# A nanobody interface with a PilZ domain-containing protein

The target is a PilZ domain-containing protein from Alphaproteobacteria: MTTSSVKKGAEKIQSIREGLSYMRAHKRRTVVWPATFYVANFEFSSTLYDISLSGIRIKLPLPLANGTEASVKIRNKVQLKARVVWHAGEFLGLQFIDDADEVRDALGDMATGLY

The starting binder is a 121-residue nanobody: QVQLVESGGGLVQAGGSLRLSCAASGFTISNSVGYWYRQAPGKEREWVAAILLGLGSTRYADSVKGRFTISRDNAKNTVYLQMNSLKPEDTAVYYCNVAESGRSGGGGEYWGQGTQVTVSA

The two are predicted to dock like this:
Amino acid sequence: MTTSSVKKGAEKIQSIREGLSYMRAHKRRTVVWPATFYVANFEFSSTLYDISLSGIRIKLPLPLANGTEASVKIRNKVQLKARVVWHAGEFLGLQFIDDADEVRDALGDMATGLY
Amino acid sequence: QVQLVESGGGLVQAGGSLRLSCAASGFTISNSVGYWYRQAPGKEREWVAAILLGLGSTRYADSVKGRFTISRDNAKNTVYLQMNSLKPEDTAVYYCNVAESGRSGGGGEYWGQGTQVTVSA
């Protein structure tokens, strides 16, 4: 138990760090798009301010812990699963759970110029 | 029908404290998010604090962390902002806002009229 718990904790920290590096490796595009954020039984309207194949930044000052799983419906067109990875001021940073190829396919035309 | 009424503002010397209240009526707060915003003369409205009214988790703007505390009393259907160690820069009209989850059409957001807080040097 103790050894397993420590190993799981270390693997979780490493996974978070790798996820953040993964997000930084993808090109971001500045947008101003409507979005609907879903977490637990909550549904909130928000605005998406940048997007990449790995994640998005939305203006929604919700008090959520990092690692919280959610989903976002972008421009009322596509809904993608994501997790909270940071927040600053009124913004939440979200990482998509699906990989970049799956995200590109789901976004369709909205993925133009993303790599 | 749905109303938010802020109270508790006033004039206070720097270093002092005030407690703002936001009494809500006409809706269920269990699936709502309570917010405090403020607007100083000539500036854009800025976010101050948020609370998930059902769960009680909170979040604060960096400028007020450690000095302000958002809370609620669900029995009284009221959201509070305890403001300690006040600075002249905190001078603003403070607004309560409640965003109700699950409303389609984007209409679940309610605002009060605001309460003035003035902090003298």

Numbering runs sequentially along each chain rather than by an antibody scheme. The site combines a target strand carrying Phe42, Glu43 and Phe44, a loop carrying Pro61, Leu62 and Pro63, and the nearby His87, Gly89 and Glu90. The binder meets it with all three complementarity-determining regions (CDRs) and framework Trp47.

No experiment underlies these structures or binding outcomes; all are predictions. Each variant is made from, and compared with, the best design so far, called the incumbent.

## CDR2, CDR1 and the target's proline-bearing loop

With asparagine in place of Ser57, we would expect weaker binding than the starting design's. This CDR2 serine lies against the target's Pro63 and hydrogen-bonds to its backbone, whereas the variant has no reliably modelled complex. Asparagine can also donate a hydrogen bond, but its longer reach may not suit the spacing.

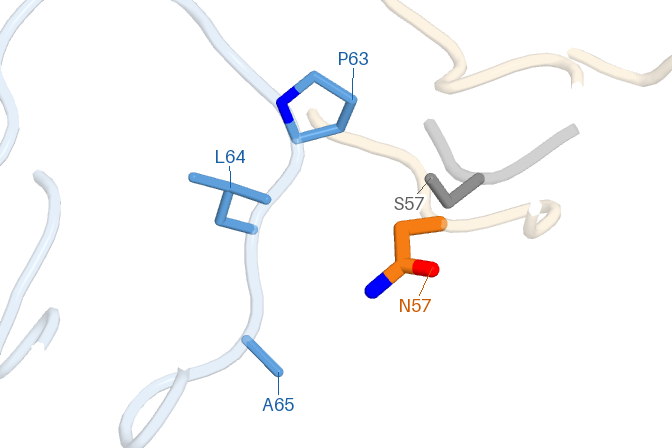
Asparagine in place of Ser57 near target Pro63, Leu64 and Ala65, with the old side chain gray, the new one orange and target residues blue. The close-ups each come from a single predicted structure, whose polar contacts are dashed; a bond that most other predictions lack is treated as absent in the text.

Methionine in place of Ser57 renders the binder less potent in the prediction. Its placement on the target is uncertain, but a long, nonpolar side chain cannot supply the hydroxyl's bond to Pro63. The serine stays.

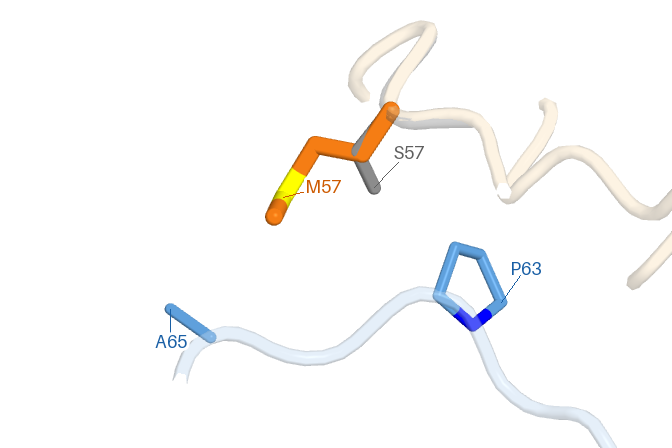
Methionine in place of Ser57, laid onto the earlier design's pose, near target Pro63 and Ala65.

Against the incumbent, the variant with tryptophan in place of Tyr35 is predicted to bind worse. The CDR1 tyrosine rests on the target's Pro61. Aromatic rings often pair well with proline, but the larger indole may crowd this spot; no dependable structure emerges to check this.

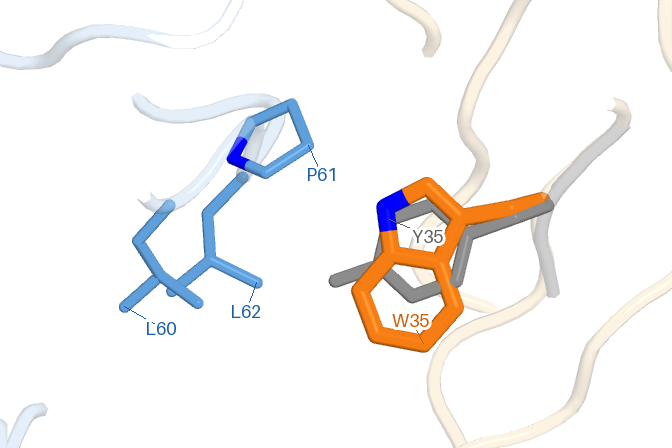
Tryptophan in place of Tyr35, laid onto the earlier design's pose, near target Leu60, Pro61 and Leu62.

With proline in place of Asn31 and serine in place of Leu52, the binder is expected to grip far less tightly, and its position becomes unclear. Asn31 in CDR1 only grazes the target's Phe42, while Leu52 in CDR2 spans Phe42 and Pro63. Serine gives up that nonpolar surface and proline constrains the backbone, so either could be responsible.

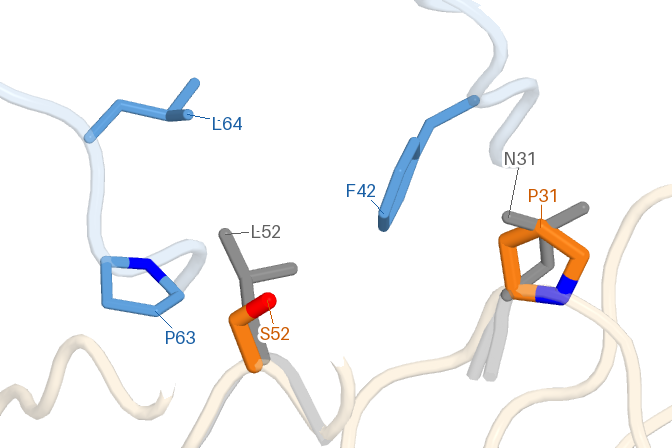
Proline in place of Asn31 and serine in place of Leu52, laid onto the earlier design's pose, with target Phe42, Pro63 and Leu64.

For valine in place of Leu52, predicted binding is weaker than the incumbent's, again without a trustworthy complex. Hydrophobicity alone seems insufficient: valine is shorter and branches next to the backbone, so it may fail to bridge the target's Phe42 and Pro63.

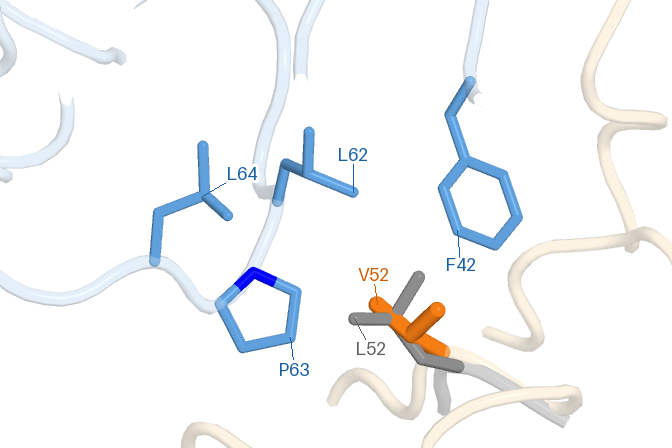
Valine in place of Leu52, near target Phe42, Leu62 and Pro63.

Phenylalanine in place of Ser57, together with glutamate in place of Thr58, lowers the computed potency and leaves the docking unsettled. The ring removes the hydroxyl that bonds to the target's Pro63, while glutamate adds charge at a CDR2 position that only brushes that proline. Their effects cannot be separated, and the starting design remains the incumbent.

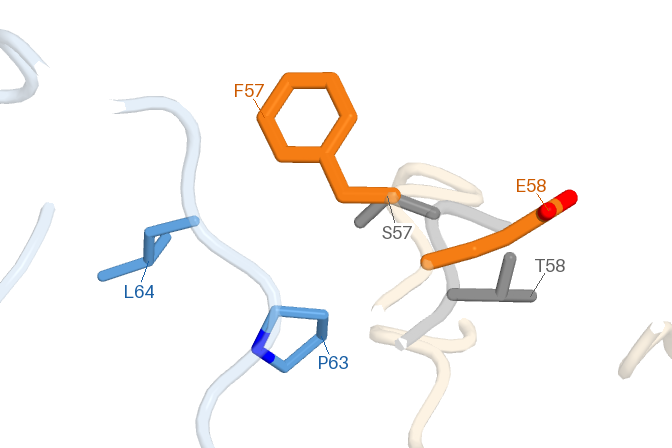
Phenylalanine in place of Ser57 and glutamate in place of Thr58, near target Pro63 and Leu64.

## CDR3 along the target's strand, and the contacts around its prolines

Relative to the incumbent, serine in place of Tyr35 with asparagine in place of Ser101 is predicted to bind better. Ser35 retains only a faint contact with the target's Pro61, but the binder's Ala50 now meets that ring. In CDR3, Asn101 keeps the serine's contact with target Phe42 and hydrogen bond to the Glu43 backbone, though not its contact with Phe44. The binder's Arg103 also reaches target Asn41. The surfaces may be settling together differently, but neither replacement can take sole credit. Both are carried forward.

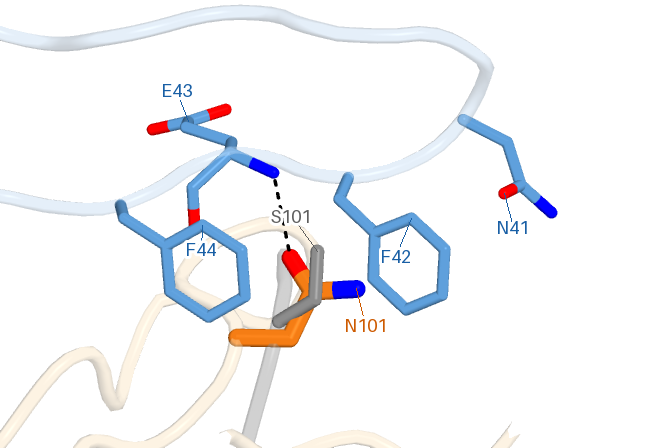
Asparagine in place of Ser101, beside target Asn41, Phe42, Glu43 and Phe44.

The form with valine in place of Ser57 and methionine in place of Asn101 grips far less tightly in the model, with no well-defined binding geometry. Both original side chains hydrogen-bond to target backbone, at Pro63 and Glu43 respectively. Nonpolar replacements could leave those backbone groups covered but unpartnered.

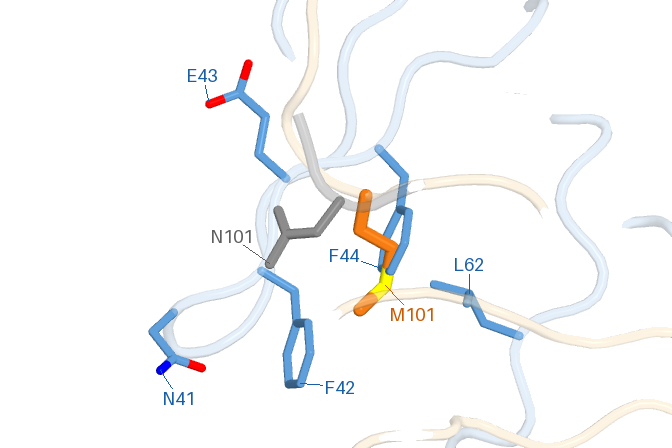
Methionine in place of Asn101, laid onto the earlier design's pose, near target Asn41 to Phe44 and Leu62.

With phenylalanine in place of Thr58, we would expect binding on par with the incumbent's. Either side chain has only glancing contact with the target's Pro63, suggesting that the extra bulk lies outside the working interface. Threonine is retained.

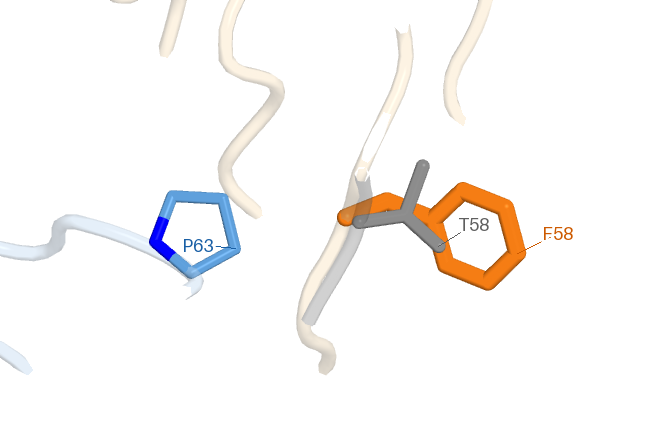
Phenylalanine in place of Thr58, near target Pro63.

Methionine in place of Arg59, combined with leucine in place of Gly102, raises the predicted potency. In the incumbent, the CDR2 arginine contacts the target's Pro63 and His87 and hydrogen-bonds to His87 and the Gly89 backbone. Methionine loses those bonds but keeps the contacts and adds Pro61. In CDR3, Leu102 preserves glycine's backbone-to-backbone bond with target Glu43 while laying a side chain against Glu43 and Phe44. Added nonpolar contact plausibly outweighs the lost bonds, and the pair enters the incumbent.

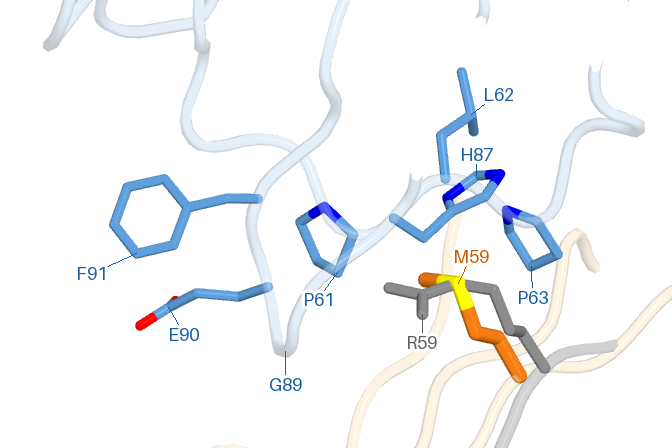
Methionine in place of Arg59, among target Pro61, Pro63, His87 and Gly89.

Compared with this design, valine in place of Ser35 plus phenylalanine in place of Leu102 is computed to bind far worse. Valine adds bulk where serine skims the target's Pro61, and phenylalanine puts a rigid ring where leucine fits against Glu43 and Phe44. The complex is too uncertain to show which matters.

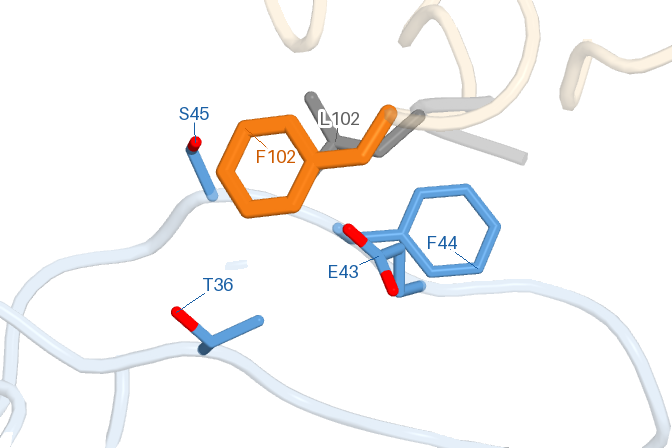
Phenylalanine in place of Leu102, near target Thr36, Glu43, Phe44 and Ser45.

With tyrosine in place of Ser35 and serine in place of Asn101, both starting residues, the binder is expected to hold less tightly. Tyrosine regains the target's Pro61, but the binder's Ala50 loses it. In the incumbent, Asn101 bonds to the backbones of target Asn41 and Glu43 and touches Phe42; serine keeps only the Glu43 bond. This supports the Ser35 and Asn101 pair without distinguishing their contributions.

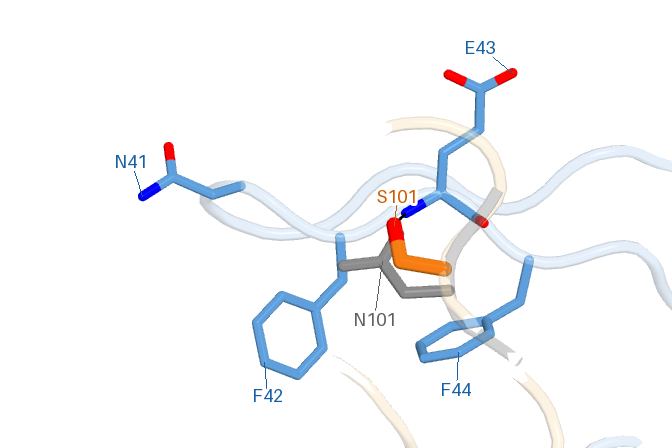
Serine in place of Asn101, beside target Asn41, Phe42, Glu43 and Phe44.

For isoleucine in place of Thr58 with glutamine in place of Arg103, we would expect far weaker binding. Thr58 is marginal to the interface, whereas Arg103 in CDR3 lies against the target's Asn41 and Glu43 and forms a salt bridge with the latter. Losing the charge is a plausible cause, although the variant cannot be placed reliably and isoleucine may contribute.

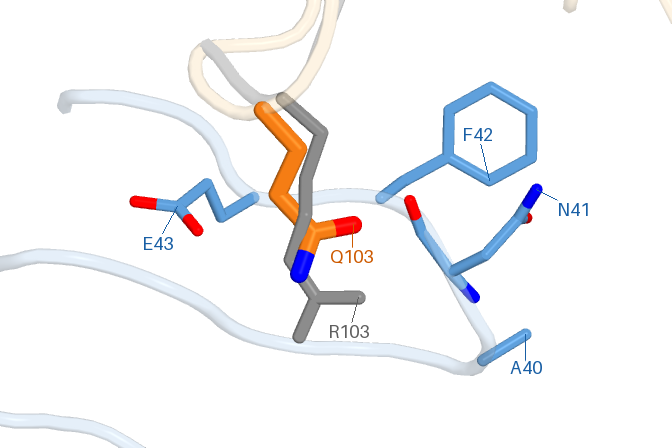
Glutamine in place of Arg103, near target Ala40, Asn41, Phe42 and Glu43.

Tyrosine in place of Leu102 makes the binder far less potent in the prediction, and no credible complex emerges. Leucine contacts the target's Glu43 and Phe44 while its backbone pairs with Glu43. An aromatic ring may be too large or rigid to allow both, which would also fit the earlier phenylalanine variant. The incumbent stands.

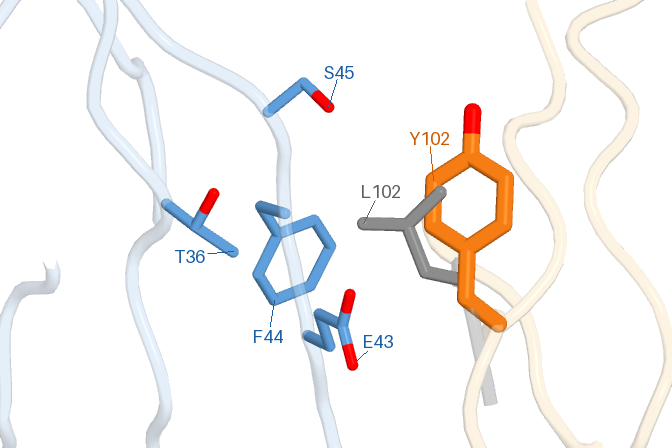
Tyrosine in place of Leu102, near target Thr36, Glu43, Phe44 and Ser45.

## The surface around the target's Phe42 and Phe44

Set against the incumbent, leucine in place of Ala99 is predicted to bind better. The CDR3 alanine scarcely reaches the target's Phe44, whereas leucine sits against it, probably filling spare space. Elsewhere, the binder's Leu52 gains contact with target Leu62 as Val33 loses it, and the binder's Leu55 meets Phe42. Leu99 is carried forward.

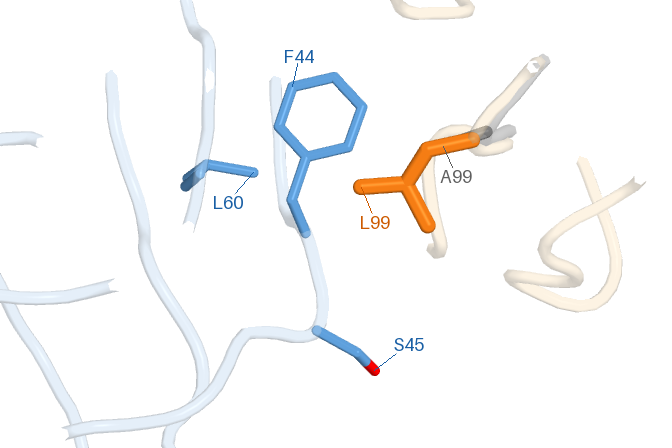
Leucine in place of Ala99, near target Phe44, Ser45 and Leu60.

The form with tyrosine in place of Leu52 has a far weaker modelled grip. Leucine now nestles among the target's Phe42, Phe44 and Leu62. Tyrosine keeps Phe42 and Leu62 but exchanges Phe44 for Pro63, and the binder's Leu55 loses Phe42. These shifts alone hardly explain so large a penalty, but with the valine result they suggest a space matched to leucine's shape.

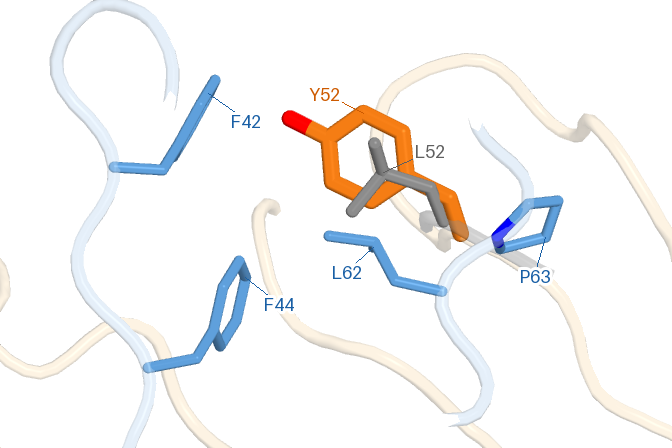
Tyrosine in place of Leu52, among target Phe42, Phe44, Leu62 and Pro63.

With alanine in place of Gly54, we would expect stronger binding than the incumbent's. The CDR2 glycine has no persistent contact, while alanine's methyl group meets the target's Phe42, and the binder's Met59 gains contact with target Leu62. Alanine may also steady the loop by limiting its flexibility. The replacement is kept.

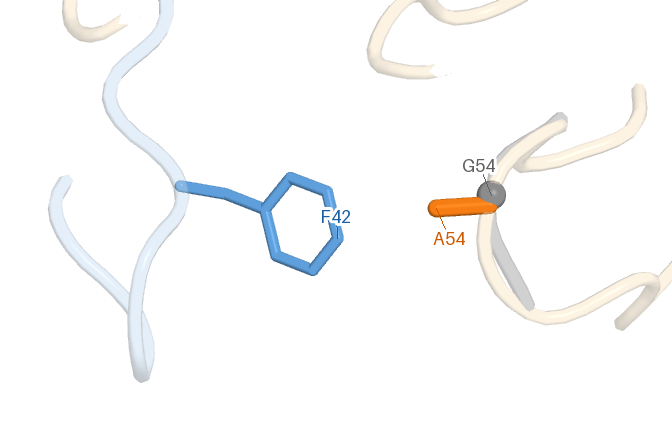
Alanine in place of Gly54, beside target Phe42.

## What the target asks of a binder

The best design carries Ser35, Ala54, Met59, Leu99, Asn101 and Leu102, and is predicted to bind far better than the start, through a confidently modelled interface.

Its sequence is: QVQLVESGGGLVQAGGSLRLSCAASGFTISNSVGSWYRQAPGKEREWVAAILLALGSTMYADSVKGRFTISRDNAKNTVYLQMNSLKPEDTAVYYCNVLENLRSGGGGEYWGQGTQVTVSA

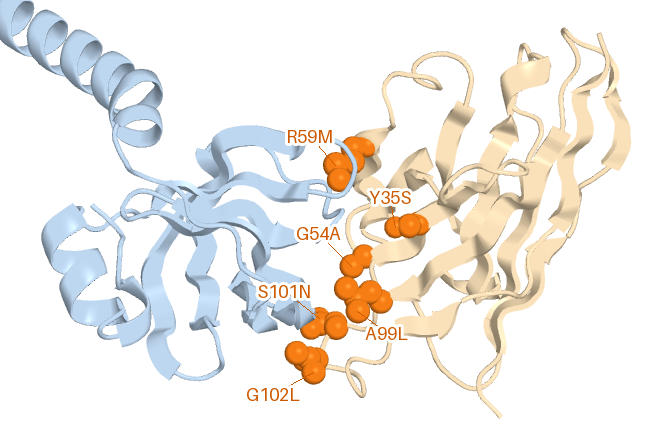
The final complex, with the target pale blue, the binder pale orange and side chains that differ from the start as orange spheres.

The predictions favor aliphatic side chains fitted to the target's nonpolar surface. Target Phe42 is covered by the binder's Leu52, Ala54 and Leu55, and Phe44 by Val33, Leu52, Leu99 and Leu102. The target's Pro61 to Pro63 loop receives Trp47, Ala50, Leu52 and Met59. Support for Leu52, Ala54 and Leu99 comes from single replacements, whereas Met59 with Leu102, and Ser35 with Asn101, are introduced only as pairs.

Around this core, the predictions favor compact polar residues that meet target backbone: Ser57 at Pro63, and Asn101 at Asn41 and Glu43. The backbone of binder position 102 also pairs with Glu43, and framework Tyr37 hydrogen-bonds to target Glu90. Arg103 appears worth keeping beside Asn41 and Glu43, although its salt bridge is not seen in the final model. Binder position 58 tolerates phenylalanine without predicted gain.

The predictions disfavor replacing the binder's Ser57, shortening Leu52, placing tryptophan at 35, or introducing aromatic rings at 52 or 102. Added bulk is favored where a small residue falls short of a target phenylalanine, and disfavored where a leucine already fits.